A binder for this rhodanese-like domain-containing protein from Dehalococcoidia has to meet a largely helical surface on which hydrophobic side chains lie among acids and amides. The chemical problem is to shield the oily groups from water without depriving their polar neighbours of partners. All binding effects described here are estimated from modelled structures, and none has been tested by experiment.

Target sequence: MDNYDIPKITSKELKEALDAGKEFVIIDNRPPAQYREEHIPGAINIHLNTTGDPFERQLTFMSLPADKPVVVYCDCSDESGSLQMASEIRNYRYEIKDVSALILGISQWKGLGYPVAQSES

Starting nanobody: QVQLVESGGGLVQAGGSLKVSCAASGRIDSNWAMAWFRQAPGKEREFVSGIRWDGRAVYADSVKGRFTISRDNTKNTVSLQMDSLKPEDTAVYYCAAVPLLSNLKPPKGNLAYWGQGTQVTVSS

Predicted starting complex, target first:
Amino acid sequence: MDNYDIPKITSKELKEALDAGKEFVIIDNRPPAQYREEHIPGAINIHLNTTGDPFERQLTFMSLPADKPVVVYCDCSDESGSLQMASEIRNYRYEIKDVSALILGISQWKGLGYPVAQSES
Amino acid sequence: QVQLVESGGGLVQAGGSLKVSCAASGRIDSNWAMAWFRQAPGKEREFVSGIRWDGRAVYADSVKGRFTISRDNTKNTVSLQMDSLKPEDTAVYYCAAVPLLSNLKPPKGNLAYWGQGTQVTVSS
């Protein structure tokens, strides 16, 4: 059952927190090719593959640290993908207390002029 | 209640091969996946490979084509064959039993079981 009581944060809020030294697990749920081309600095990639078995991402959630807030983002206009993954993380790793979705994903981050990173692999 | 015991770690030269194994004591059935994770010094634990009861396997991108996971359901064991090893594969390798979850909410509490780990060291 999907649960959309996940809190949302803005790109400005995330940027300000990062600049103040707060640590986050930032999850880019887009396909690996898009992540490699550009992503929010420090983000890791956990692909939300909606056409397949969620098995791989469930196992990947088991390696997330329990002591850092988690922010999930996509490039979707309504946060639907990031809300889904955030809900999955809250359900599988209930001890992670702060799980949120980034409003308007990487599109608003870029639109505000914030820096992006690349991955060669 | 399940206990997991890893074995087969050791020192190997780059380009070499090593097999790690994990024996489960207790009941592991079709509701569980078995998986390998690893943690290098100073790094977060990362997913390596997992396998379902029916034999479907998944791999982290960094090990695809080099590592092979296999499962013997009659002996409650899972193995990871590691070929073409690189120094960056050096880590403590942990076996885990993870409950398989459908679209339903998982039970309260973290029900995964973890082994103690086995050291794999790949020299250059």

Numbering is sequential along each chain, with no antibody scheme. Initially, the binder's framework and complementarity-determining regions (CDRs) cover target Phe55, Leu59 and Met62, while its Arg52 and Arg56 pair with target Asp53. Every mutation is in the binder, and each variant is compared with the reference, the best design so far.

## Variant 1: Pro99Lys

Pro99Lys, in CDR3, is predicted to be beneficial and becomes the reference. The proline has no persistent target contact, whereas the lysine makes a backbone hydrogen bond to target Tyr92. Replacing proline frees an amide NH and loosens the main chain, so the gain may owe more to the backbone than to the charge.

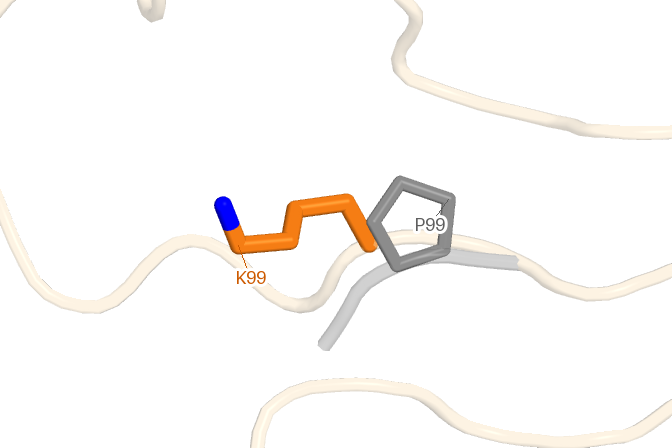
Pro99Lys, with the old side chain gray and the new orange; target residues, blue in other close-ups, are too distant to appear. These views use one predicted model apiece and draw its polar contacts as dashes; the text follows the consensus of the predictions, so the two can differ.

## Variant 2: Gly50Ala

With Gly50Ala in CDR2, predicted binding is greatly reduced. Glycine only grazes target Phe55 and Leu59, and alanine rests against both. The pose shifts, however, and although CDR3 gains contacts, binder Ala35 and Val98 lose target Leu59. There seems to be too little room here for even a methyl group.

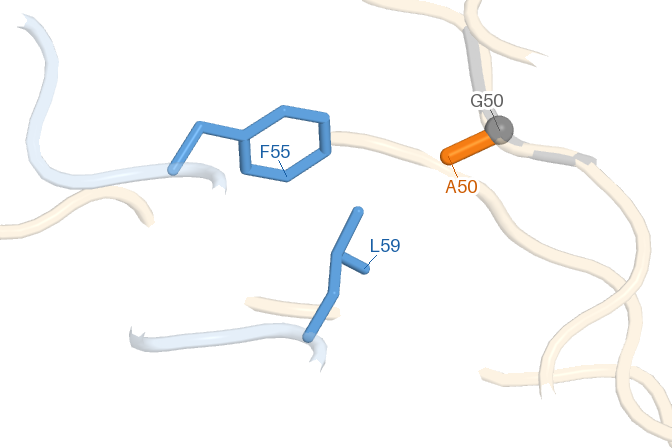
Gly50Ala beside target Phe55 and Leu59, with the old binder superimposed on the new pose.

## Variant 3: Arg52Lys, Leu100Pro, Pro107Val

Combining Arg52Lys in CDR2 with Leu100Pro and Pro107Val in CDR3 is predicted to be neutral, so the reference stands. Lys52 preserves the salt bridge to target Asp53 and the contact with target Phe55. Pro100 gives up leucine's contact with Phe55, while Val107 gains a hydrogen bond between its backbone and that of target Asn91. Gains and losses may cancel.

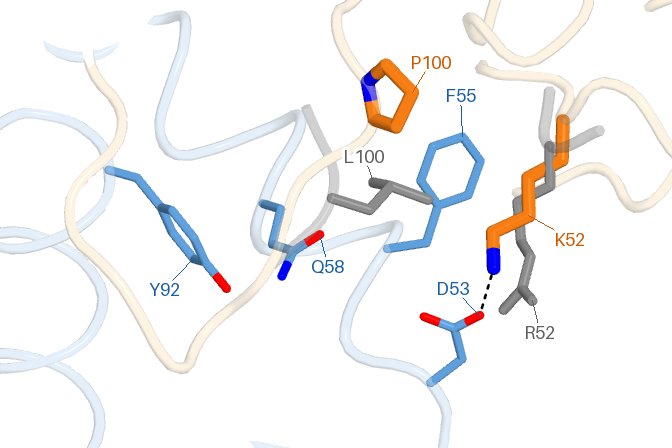
Arg52Lys and Leu100Pro with target Asp53, Phe55, Gln58 and Tyr92.

## Variant 4: Arg52Tyr, Arg56Asp, Val58Phe

The CDR2 combination Arg52Tyr, Arg56Asp and Val58Phe scores below the reference. The salt bridge from position 52 to target Asp53 disappears, and Asp56 finds no lasting partner. In a different pose, Tyr52 and Phe58 both meet target Met62 instead of Phe55. Losing positive charge beside an acid is a plausible cause, though the added bulk could also matter.

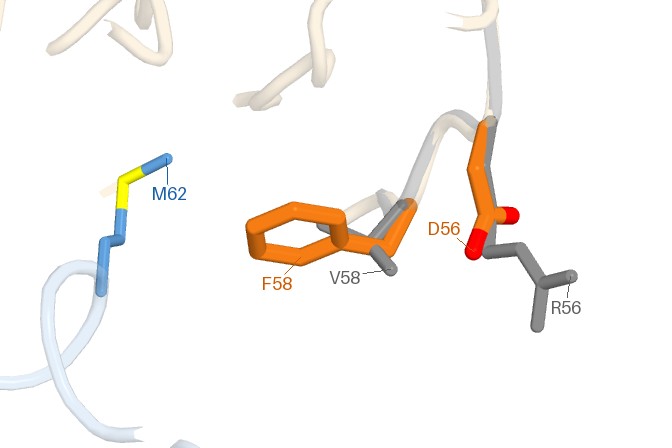
Val58Phe and Arg56Asp with target Met62, the old binder overlaid on the new pose.

## Variant 5: Gly50Phe, Leu100Trp, Leu101Ile

Gly50Phe, Leu100Trp and Leu101Ile together are predicted to be strongly deleterious. No reliable pose emerges, so the new contacts are unknown. In the reference, Leu100 lies against target Phe55, and Leu101 engages target Gln58 and Tyr92. Crowding at position 50 would agree with the alanine result, but the CDR3 mutations may contribute.

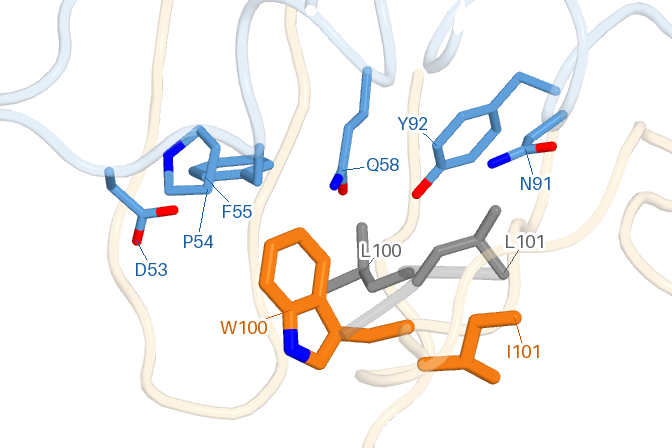
Leu100Trp and Leu101Ile placed on the earlier pose, near target Phe55, Gln58 and Tyr92.

## Variant 6: Leu104Met

Leu104Met in CDR3 leaves predicted binding essentially unchanged and is not retained. Methionine keeps the backbone hydrogen bond to target Asn91 and adds packing against target Gln58 and Glu88. The cost of ordering a more flexible side chain may offset that extra contact.

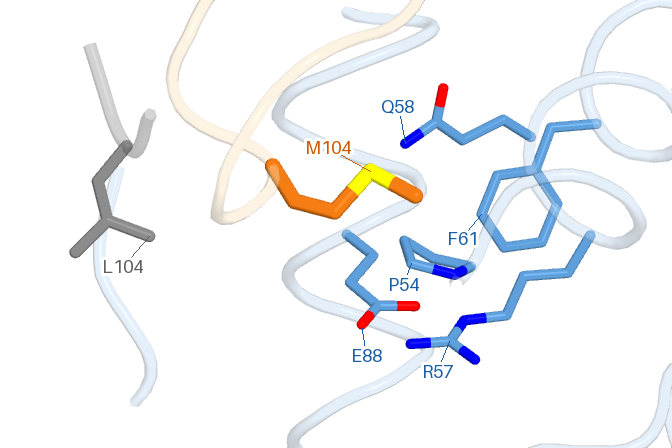
Leu104Met near target Gln58, Phe61 and Glu88, with the old binder aligned to the new pose.

## Variant 7: Ile51Phe, Val58Tyr, Leu104Thr

The variant carrying Ile51Phe, Val58Tyr and Leu104Thr scores far below the reference. Beforehand, Ile51 skims target Phe55, Val58 sits against target Phe55 and Glu56, and Leu104 bonds to target Asn91. Aromatic rings may overfill the CDR2 side, and threonine offers less hydrophobic surface, but the new pose is too uncertain to settle the cause.

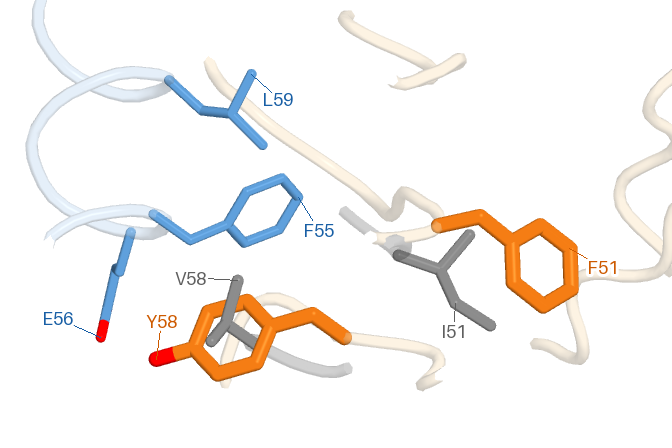
Val58Tyr and Ile51Phe with target Phe55, Glu56 and Leu59.

## Variant 8: Ala33Leu, Leu104Ile, Ala112Gly

For Ala33Leu, Leu104Ile and Ala112Gly, the predicted effect is strongly negative, and the binder cannot be placed with confidence. In the reference, Ala33 of CDR1 already touches target Phe55, so leucine may crowd that ring. The CDR3 mutations could share responsibility, since they alter branching at position 104 and remove a methyl group near target Met62.

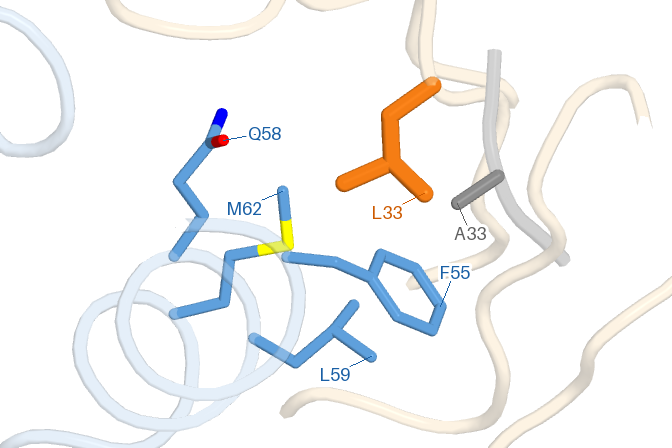
Ala33Leu with target Phe55, Gln58, Leu59 and Met62.

## Variant 9: Ala35Leu

The modelled interaction gets weaker with Ala35Leu in CDR1. Alanine contacts target Leu59, and leucine reaches target Phe55 as well. Yet the pose moves: binder Leu101 gains contacts, while Val58 loses target Glu56 and Val98 loses target Leu59. The larger side chain appears to unseat an interface that already fits.

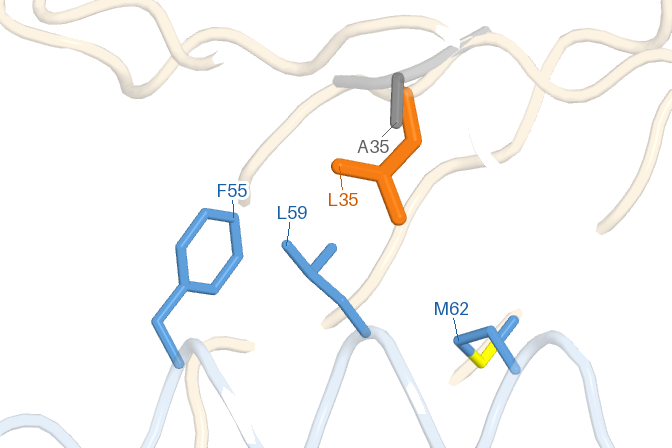
Ala35Leu with target Phe55, Leu59 and Met62, the old binder superimposed on the new pose.

## Variant 10: Leu100His

Leu100His in CDR3 is predicted to be deleterious. Histidine maintains the contact with target Phe55 and adds a hydrogen bond to target Asp53, so the contacts alone do not explain the decline. Stripping water from the polar ring may cost more than the bond returns.

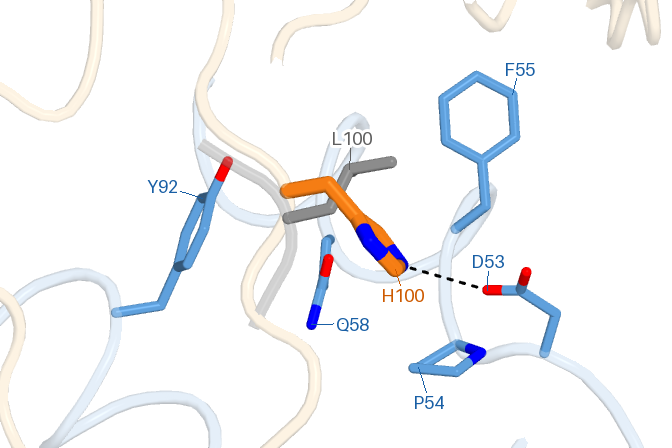
Leu100His among target Asp53, Pro54, Phe55, Gln58 and Tyr92.

## Variant 11: Val58Ser, Tyr59Asn, Leu111Arg

Val58Ser and Tyr59Asn in CDR2, with Leu111Arg in CDR3, are predicted to be neutral and are not carried forward. Serine retains valine's contacts with target Phe55 and Glu56 and hydrogen-bonds to the latter. Binder position 59 stays marginal, and Arg111 leans on target Tyr92 as leucine does. These positions seem to tolerate polar side chains, at least in combination.

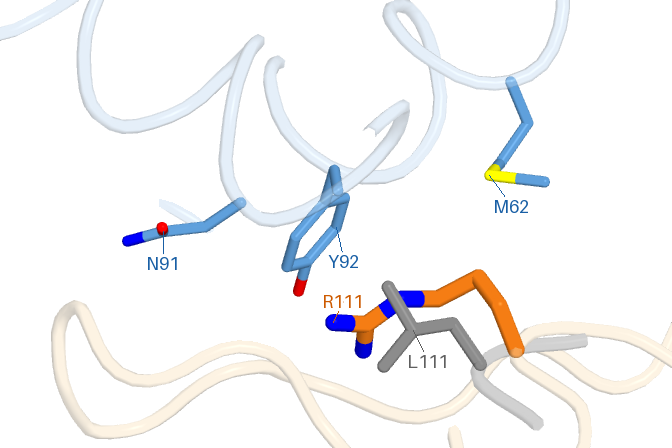
Leu111Arg with target Met62, Asn91 and Tyr92.

## Variant 12: Arg52His, Val58Tyr, Tyr59Lys

Predicted binding is sharply reduced by Arg52His, Val58Tyr and Tyr59Lys, all in CDR2. No dependable pose is available to interpret. Histidine, short and mostly uncharged, probably replaces arginine poorly opposite target Asp53. An aromatic residue at binder position 58 again accompanies a loss, although its own effect is not isolated.

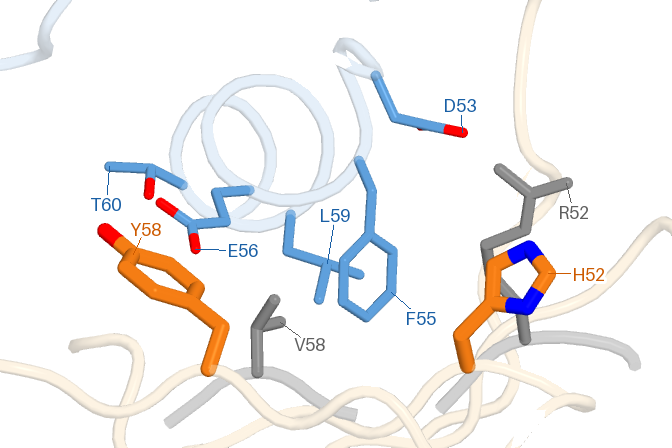
Val58Tyr and Arg52His near target Asp53, Phe55 and Glu56.

## Variant 13: Arg52Lys, Ser102Lys, Pro107Val

The combination of Arg52Lys, Ser102Lys and Pro107Val scores above the reference and replaces it. Lys52 conserves arginine's contacts with target Asp53 and Phe55. Neither Lys102 nor Val107 holds a consistent contact, but binder Leu104 now reaches target Pro54. CDR3 may settle differently, or its added charge may suit the acidic surface. Variant 3 differs in having Pro100 and Ser102, so no single mutation can be credited.

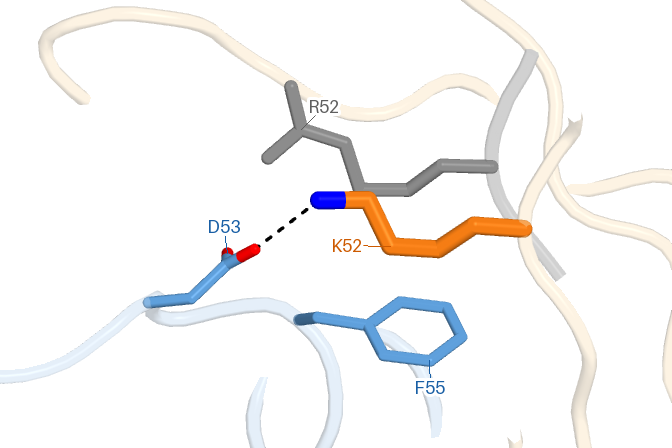
Arg52Lys beside target Asp53 and Phe55.

## Variant 14: Gly50Asn, Leu100Ile, Ala112Val

With Gly50Asn, Leu100Ile and Ala112Val, the modelled interaction gets much weaker. Ile100 still meets target Phe55, while Asn50 presses on target Leu59 and Val112 on target Met62 and Tyr92, where the smaller originals make little contact. The pose shifts, and despite other new contacts, binder Ala35 loses target Leu59 and Val58 loses target Phe55. This again suggests crowding at position 50, though Val112 also adds bulk.

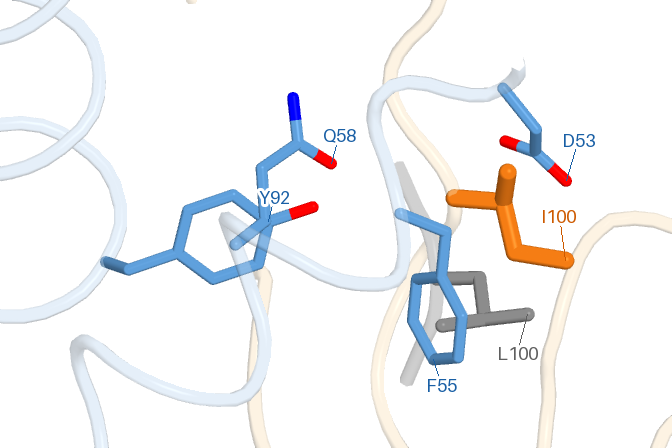
Leu100Ile with target Asp53, Phe55, Gln58 and Tyr92.

## Variant 15: Arg56Leu, Leu100Pro, Asn110Pro

The predicted effect of Arg56Leu, Leu100Pro and Asn110Pro is positive, making this variant the reference. Leu56 forfeits a salt bridge to target Asp53, Pro100 loses target Phe55, and position 110 remains without a stable contact. In the binder framework, Arg45 gains a backbone hydrogen bond to target Ser63 as Glu44 releases target Pro65 and Lys68. These contacts do not readily explain the improvement; the prolines may stiffen CDR3 in a favorable shape.

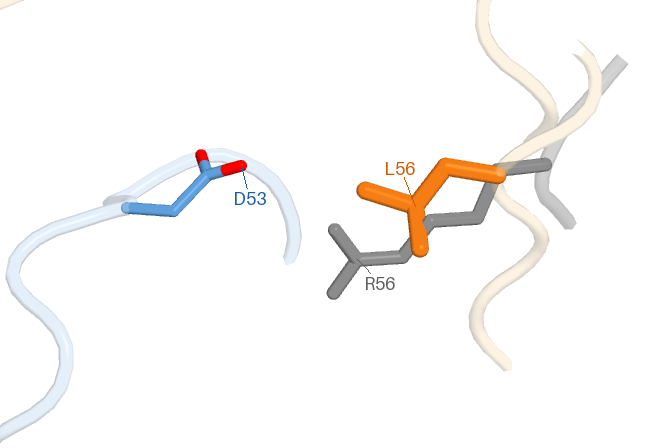
Arg56Leu beside target Asp53.

## The resulting design

Variant 15 is the best overall, with predicted binding greatly improved over the start. It carries Arg52Lys, Arg56Leu, Pro99Lys, Leu100Pro, Ser102Lys, Pro107Val and Asn110Pro, and its interface is modelled with confidence.

Final sequence: QVQLVESGGGLVQAGGSLKVSCAASGRIDSNWAMAWFRQAPGKEREFVSGIKWDGLAVYADSVKGRFTISRDNTKNTVSLQMDSLKPEDTAVYYCAAVKPLKNLKPVKGPLAYWGQGTQVTVSS

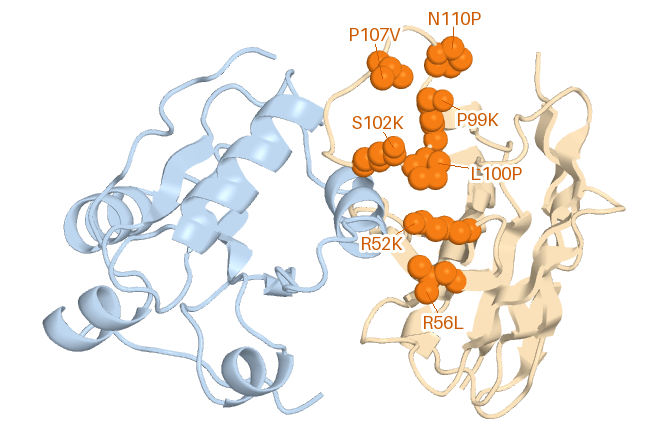
The final complex, with the target pale blue, the binder pale orange and side chains that differ from the start as orange spheres.

The predictions favor a close-fitting hydrophobic face over target Phe55, Leu59 and Met62. The binder builds it from compact Ala33, Ala35, Val58 and Val98 and aromatic Phe37, Phe47 and Trp114, with Gly50 apparently leaving clearance. Binder position 52 is best served by lysine or arginine opposite target Asp53, while the charge at 56 appears dispensable.

In CDR3, the favored arrangement has Lys99 and Leu101 making backbone hydrogen bonds to target Gln58. Nonpolar side chains extend the interface, with Leu101 against target Tyr92, Leu104 against target Pro54 and Phe61, and Pro106 against target Asn91.

The predictions disfavor enlarging binder Gly50 or Ala35, or placing histidine at 100. Bulk at 33 and aromatic rings at 52 or 58 are also suspect, though only on evidence from combined mutations. On this surface, preserving the fit around the hydrophobic patch is expected to matter more than adding contacts.